The target was a nucleotidyltransferase domain-containing protein from Mammaliicoccus sciuri.

Target sequence: MEKYKKMIEQFIFDNDEILAAYYGGSIARNDSDSYSDIDLRLVVNEQTYKDKLLSKFTDSFENILFIEDKTNIFSVFHLDDLFKIDVFAFYKDELTPNIWLSNIDIIKDKDKFLSQIKRQSDKTVTISPARIAYIRNKYLAYLIETYKREKEKSFIMLITPSI

Starting nanobody, numbered sequentially along its chain: QVQLVESGGGLVQPGGSLRLSCAASGSIFDFLLIGWYRQAPGEQRESVASMTGNGRKYYADSVKGRFTISRDNAKNTVALQMNSLKPEDTAVYYCHALRDTEDGLQHYWGQGTQVTVSS

Structure prediction before any mutation:
């Protein structure tokens, strides 16, 4: 996990057309494990050809097992250690305040663009009984999956070496 | 949790037109991206046209000028108008949506609708 975060962060800072960037998902929640996906979002200037930038990003990885999806806007690819990278590119006007931006891990933030949208997103969060139930159920499902993985790792270590 | 239902596929002669429609079970404004993929037999699935929540449109080079993506906010649908159809456009067409969630980016797919362009 950490080696890929270092590589991603180096790429982001080496490319000035990337105005801002953040992680979502389990990295943003600070609950990632060795099997967690990397959910990366890039904010780019309007002169950027997103498909060329995404190809340059993908090509910076030497250990791609396969590419699941490659589009003009996002890419999904899998590394030979089974990490999945899901990267999406925004122009600034494509990113508006929303509830998902209240919990993000900011990597780069030129002119505080993401910080301002995050503040606006924090003010628009609506909590309902249905929303609470959804969050609770997703959390319970996560705990169950974590428990199952712990049990499977222990069994595999008893009968076979770790890869 | 999110359901996408395609309609409007069929058989058409080269040079003909079809209009695909995708009905979504949630507000289409809540998606980062909604649009259309296609898959021909033995081929990898490819993006055809996409629209972001703010209405910006993206097209594959092979369909630019022939295909138009649009949305109907009242019906909560996304449509693909396909003009000047070629045999190479023959594929199963899938509605696709991408949503941000607490679990990261989530992809949703419809069941697909067949488009056949044949003389």
């Amino acid at each position: 996990m950490e080696k890929y975060k270092k590589m991603i962060e180096q790429f982001i800072f080496d490319n000035d057309e990337i105005l801002a960037a953040y992680y979502g998902g389990s990295i943003a929640r600070n609950d990632s494990d060795s099997y967690s996906d990397i959910d990366l979002r890039l904010v780019v200037n309007e002169q950027t050809y997103k498909d060329k930038l995404l190809s340059k990003f993908t090509d910076s990885f030497e250990n791609i097992l396969f590419i699941e999806d490659k589009t003009n806007i996002f890419s999904v690819f899998h590394l030979d250690d089974l990490f999945k990278i899901d990267v999406f590119a925004f122009y600034k006007d494509e990113l508006t305040p929303n509830i998902w931006l209240s919990n993000i891990d900011i990597i780069k933030d030129k002119d505080k663009f993401l910080s301002q949208i995050k503040r606006q997103s924090d003010k628009t969060v609506t909590i309902s009984p249905a929303r609470i139930a959804y969050i609770r159920n997703k959390y319970l499902a996560y705990l169950i999956e974590t428990y199952k993985r712990e049990k499977e790792k222990s069994f595999i270590m008893l009968i076979t070496p770790s890869i | 949790q999110v359901q996408l239902v395609e309609s409007g596929g069929g058989l058409v002669q080269p040079g003909g037109s079809l209009r695909l429609s995708c009905a979504a079970s949630g507000s289409i404004f809540d998606f980062l991206l909604i649009g259309w993929y296609r898959q021909a037999p033995g081929e990898q699935r490819e993006s055809v046209a996409s629209m972001t929540g703010n209405g910006r449109k993206y097209y594959a080079d092979s369909v630019k000028g022939r295909f138009t993506i649009s949305r109907d906010n009242a019906k909560n649908t996304v449509a693909l108008q396909m003009n000047s159809l070629k045999p190479e456009d023959t594929a199963v067409y899938y509605c696709h949506a991408l949503r941000d969630t607490e679990d990261g980016l989530q992809h949703y797919w419809g069941q697909g609708t067949q488009v056949t362009v044949s003389s």

All structures and binding outcomes described here were computed, and none was measured.

## Design 1: L98F

Binder L98, in CDR3, lay against target F74 and F88. With phenylalanine in its place, the design ranked worse than the start. The ring touched only F88, and binder L105 lost its backbone hydrogen bond to target D39, suggesting that the extra bulk displaced the loop.

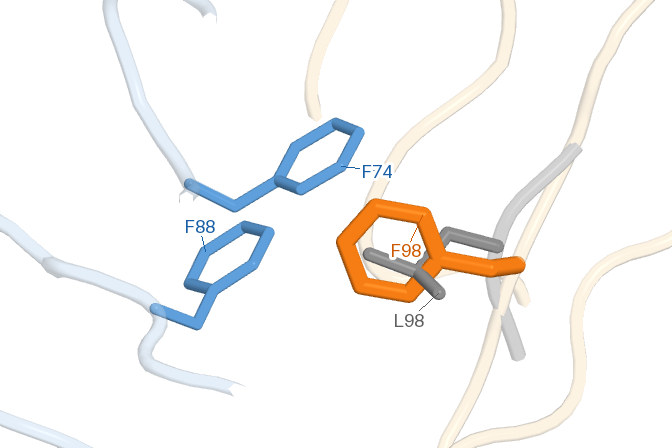
L98F beside target F74 and F88, with the old side chain in gray, the new one in orange and target residues in blue. In every panel, a dashed line is a polar contact in that particular model; the description keeps to bonds found in a majority of the models.

## Design 2: L98I

The same leucine, next to target F74 and F88, was changed to isoleucine. Predicted affinity increased, and this design became the current lead. I98 kept both aromatic partners, while binder T52 gained a hydrogen bond to target E94. Different branching at the same size may have improved the fit.

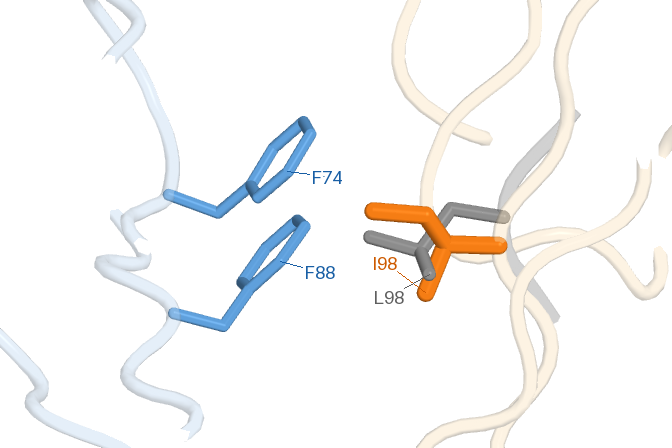
L98I with target F74 and F88.

## Design 3: N54R+L105H

In CDR2, binder N54 hydrogen-bonded to the backbone of target D93 and touched E94. In CDR3, L105 contacted target R41, D86 and F88, with a backbone hydrogen bond to D39. The double substitution was inferior by the score.

H105 retained those contacts and added a hydrogen bond to R41, but R54 traded its partners for target T96, and binder T52 let go of E94. The CDR2 losses may have outweighed the gain, although neither substitution was tested alone.

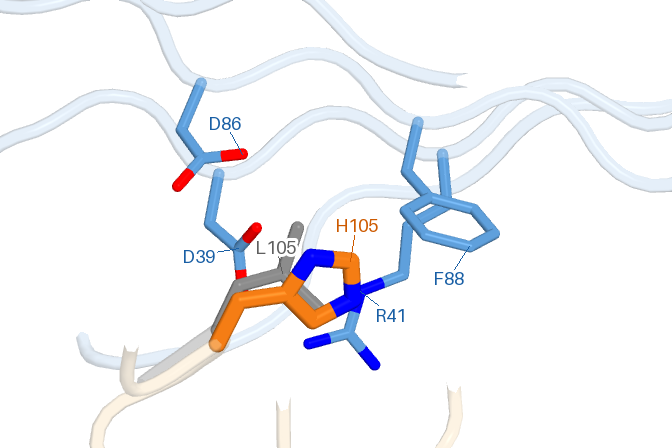
L105H among target D39, R41, D86 and F88.

## Design 4: L32N+E102Q

Binder L32, in CDR1, rested on target F88 and F90. E102, in CDR3, touched target W100 and hydrogen-bonded through its backbone to R29. Replacing both lowered predicted affinity. Q102 preserved its contacts, whereas N32 only grazed the two rings, and the bond from binder T52 to target E94 disappeared. Poorer hydrophobic packing at position 32 was a plausible cause, though not an isolated one.

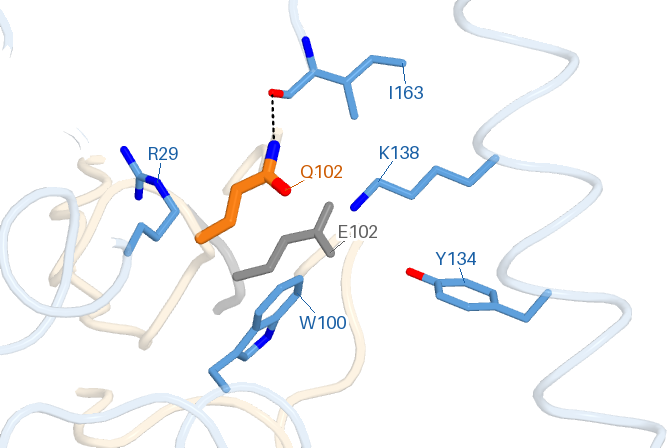
E102Q near target R29, W100 and Y134.

## Design 5: E102P

Proline alone now replaced binder E102, the neighbor of target R29 and W100. The design was expected to be a weaker binder than the current lead. Both the backbone bond to R29 and the packing against W100 survived, so the contacts did not explain the decline.

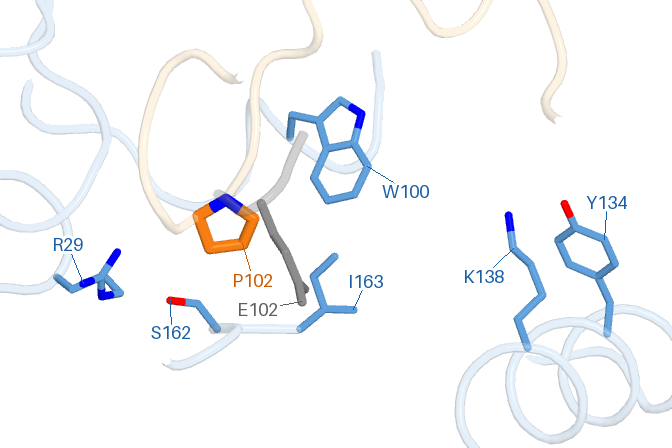
E102P with target R29, W100, Y134 and K138.

## Design 6: T101I

Binder T101, a CDR3 residue that only brushed target W100, became isoleucine. This design ranked worse. I101 settled against W100 and binder E102 against target R29, but binder D100 lost its packing and backbone hydrogen bond with W100. Binder T52 also lost its bond to target E94. The larger side chain appeared to gain its contact at its neighbor's expense.

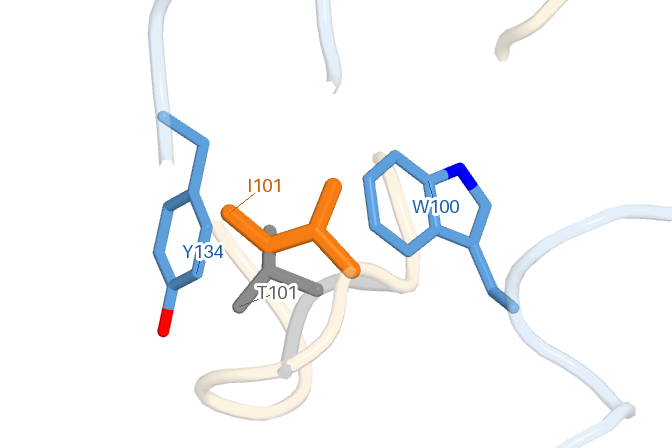
T101I beside target W100 and Y134.

## Design 7: T101G+L105F

Binder T101, at the edge of target W100, was changed together with L105, which contacted target D39, R41, D86 and F88. The pair was superior by the score and joined L98I in the current lead.

G101 still scarcely reached W100. F105 gave up D39 and D86 and lay against target R41, F88 and F90, while binder L32, L33 and I98 withdrew from F88. Binder E102 gained packing with target R29. The ring may have suited this aromatic patch, and glycine may have eased the loop's turn, but their contributions could not be separated.

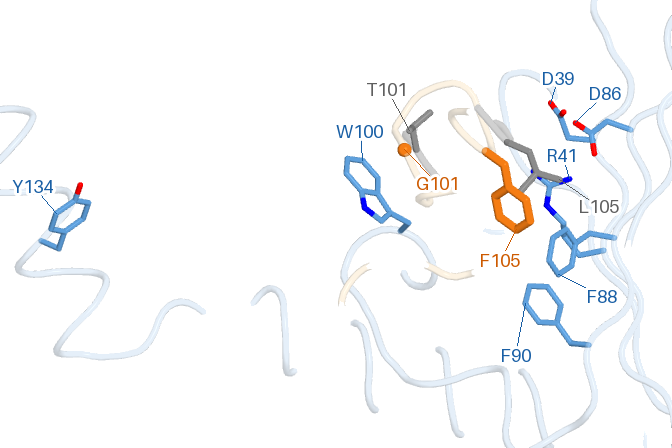
T101G+L105F with target residues including R41, F88, F90 and W100.

## Design 8: G101E

Glutamate was substituted for binder G101, which had little contact with target W100. Predicted affinity decreased. E101 made equally little contact, leaving no evident explanation at the interface. The loop may simply have preferred a small, flexible residue.

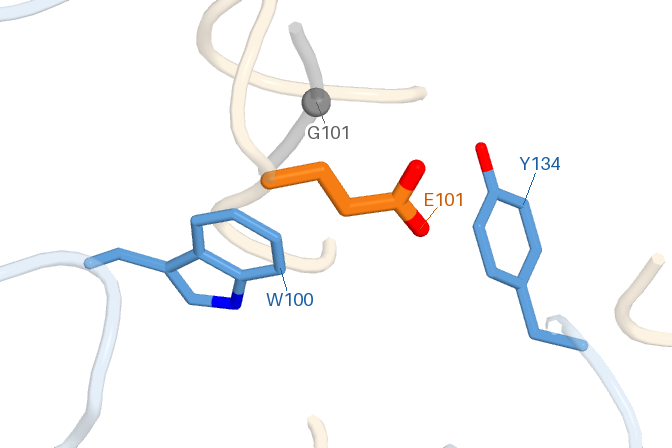
G101E near target W100 and Y134.

## Design 9: R56K+D100M

Binder R56, in CDR2, formed salt bridges with target E46 and D93 and leaned on Y91 and E94. Binder D100 held target W100 by packing and a backbone hydrogen bond. With both replaced, the design ranked far worse.

M100 kept those interactions and added target L101, but K56 retained only Y91. The nanobody shifted on the target, and its N54 and E102 lost packing with target E94 and R29, respectively. Lysine probably could not span the acidic residues as arginine's broad guanidinium group had, although D100M may have shared responsibility.

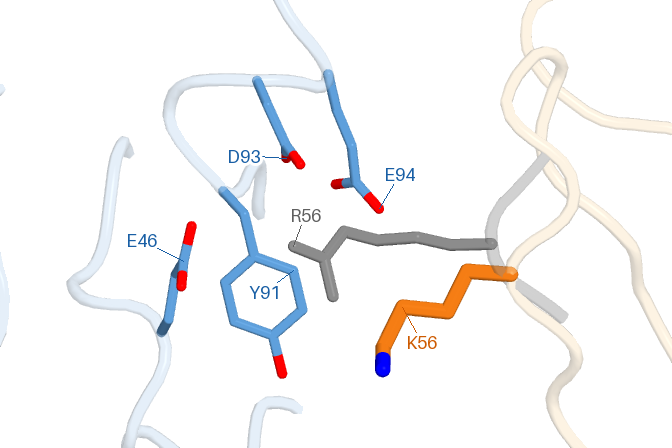
R56K among target E46, Y91, D93 and E94.

## Design 10: Y58N

In CDR2, binder Y58 hydrogen-bonded to target K50 and E94 and lay against K50 and I73. Asparagine here was inferior by the score. N58 kept only I73, and binder N54 and Y59 lost hydrogen bonds to target D93 and N72, respectively, despite gains elsewhere at target F88 and D86. Asparagine was probably too short to reach the tyrosine's polar partners.

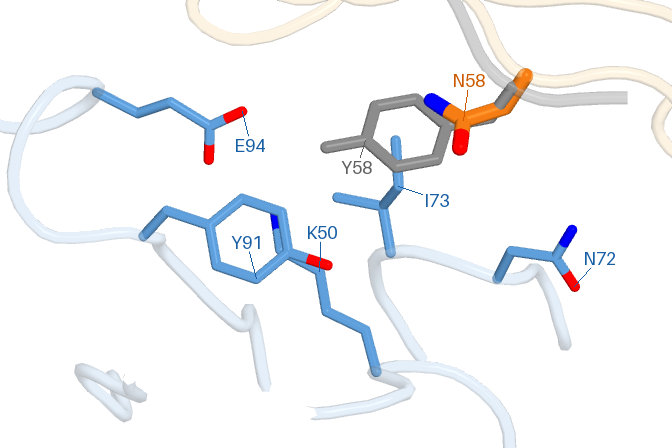
Y58N with target K50, I73 and E94.

## Design 11: L33E

Binder L33, a CDR1 residue touching target I73 and F74, became glutamate. The result was expected to be a weaker binder. E33 contacted target I73 and F88, while the binder's framework residue Y37 lost its hydrogen bond to target D69 and met T71 and F74 instead. Placing a charge against this nonpolar surface was probably costly.

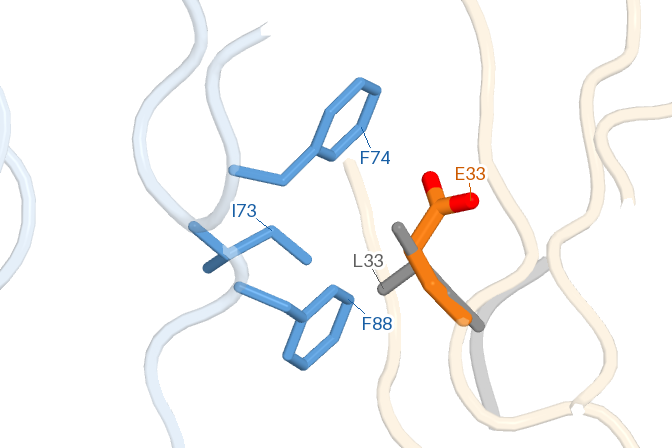
L33E beside target I73, F74 and F88.

## Design 12: T52M

Binder T52, in CDR2, touched and hydrogen-bonded to target E94. Methionine at this position increased predicted affinity and was carried into the current lead. M52 gave up the hydrogen bond but stayed against E94 and reached target I73, F88 and F90. Binder L32 regained F88 and Y58 gained target Y91, although binder L33 left target F74. Covering more hydrophobic surface was apparently worth more than the polar bond.

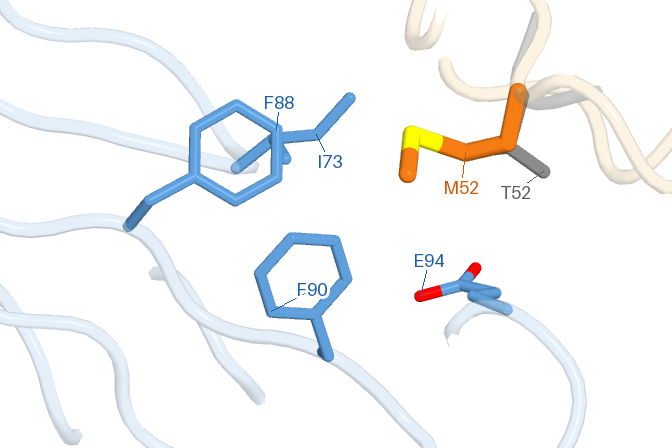
T52M among target I73, F88, F90 and E94.

## Design 13: L33I+Y58H

Binder L33 now touched target I73, while Y58 hydrogen-bonded to target K50 and E94 and nestled against K50, N72, I73 and Y91. Predicted affinity decreased sharply when both were replaced.

H58 kept only its packing with K50 and I73. Binder I33 held I73 and, along with I98, gained target F88, which binder L32 and M52 lost. The missing hydrogen bonds echoed Y58N and suggested a need for tyrosine's reach, but the rearrangement around F88 could also have contributed.

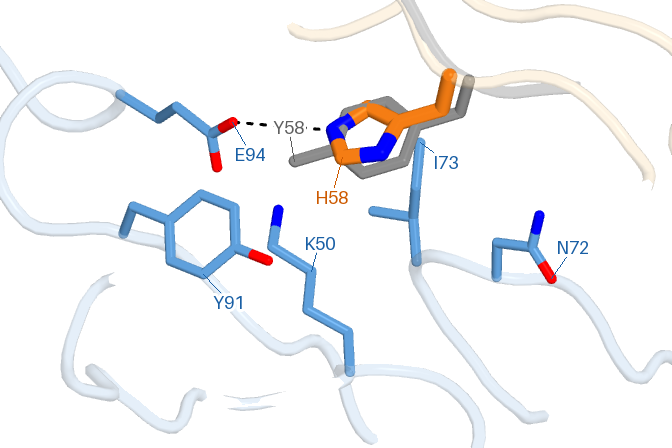
Y58H with target K50, N72, I73, Y91 and E94.

## Design 14: G53R+Q106E

Neither binder G53, in CDR2, nor Q106, in CDR3, had a consistent partner on the target. After both substitutions, the design ranked about level with the current lead, which was retained. R53 merely skimmed target T96 and E106 found no lasting contact, so both charges probably remained in solvent.

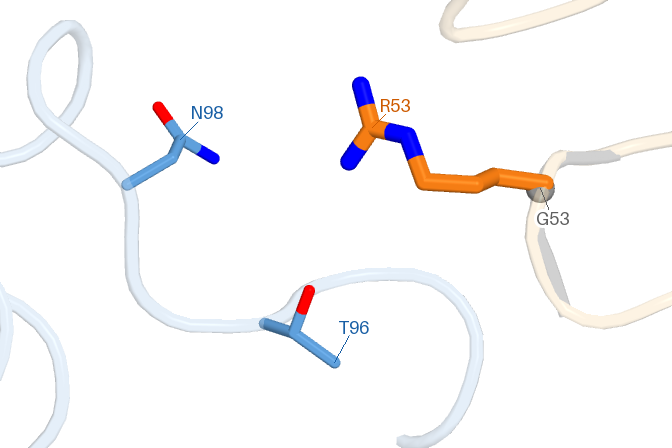
G53R near target T96 and N98.

## Design 15: D100E

Binder D100, with its packing and backbone hydrogen bond to target W100, was lengthened to glutamate. Predicted affinity was essentially unchanged, and the substitution was not kept. E100 made the same contacts, as seemed reasonable for a hydrogen bond supplied by the main chain.

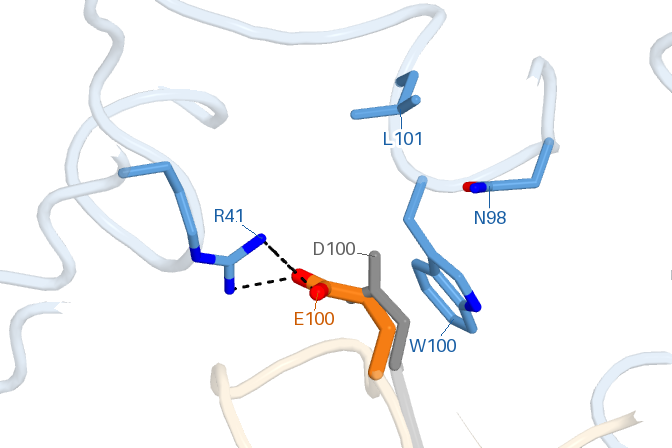
D100E with target R41, N98, W100 and L101.

## Design 16: E102P

Proline was tried again at binder E102, which now rested on target R29 and W100 and bonded to R29 through its backbone. The design was comparable by the score, and the current lead stood. P102 lost only the packing with R29. Because the same substitution had ranked worse in design 5, its effect seemed to depend on the surrounding sequence.

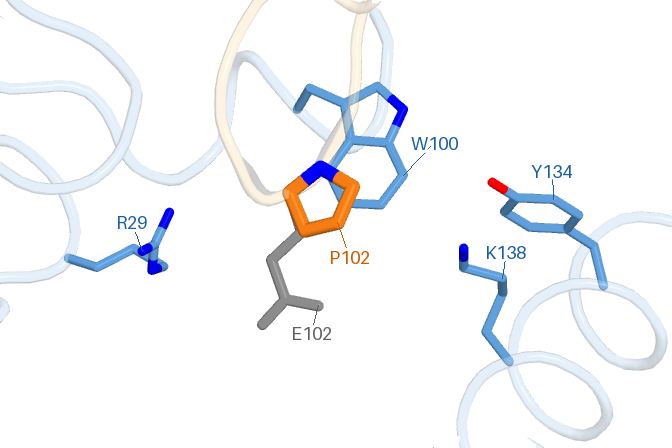
E102P beside target R29, W100, Y134 and K138.

## The resulting nanobody

The best was design 12, which carried T52M+L98I+T101G+L105F. It ranked far better than the start, and its interface was predicted with confidence.

Final sequence: QVQLVESGGGLVQPGGSLRLSCAASGSIFDFLLIGWYRQAPGEQRESVASMMGNGRKYYADSVKGRFTISRDNAKNTVALQMNSLKPEDTAVYYCHAIRDGEDGFQHYWGQGTQVTVSS

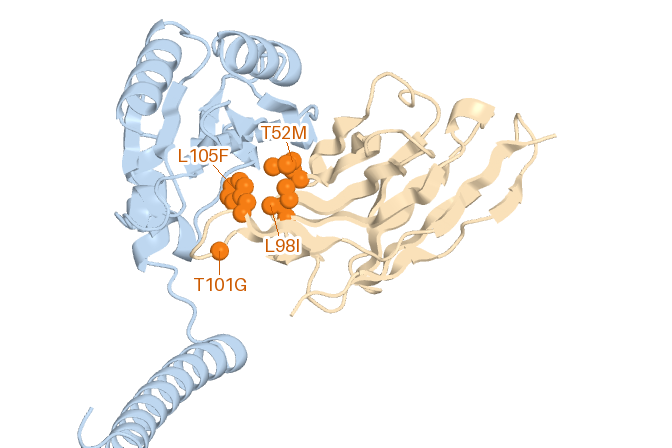
The final complex, with the target in pale blue, the binder in pale orange and side chains that differ from the start as orange spheres.

The predictions favored hydrophobic side chains over target I73, F74, F88 and F90: leucines at binder positions 32 and 33, methionine at 52, isoleucine at 98, and phenylalanine at 105, tested together with glycine at 101. Beside this patch, they favored binder R56 for salt bridges to target E46, D93 and E94, and binder Y58 for hydrogen bonds to target K50 and E94. Binder Y37, N54 and D103 supplied further polar links to target D69, D93 and R29, respectively, while binder positions 100 and 102 bonded through the backbone and tolerated some change.

The predictions argued against polar or charged residues at binder positions 32 and 33, an aromatic ring at 98, larger side chains at 101, and replacements for N54, R56 or Y58 that surrendered their polar contacts, although the evidence at 32, 54 and 56 came only from paired substitutions.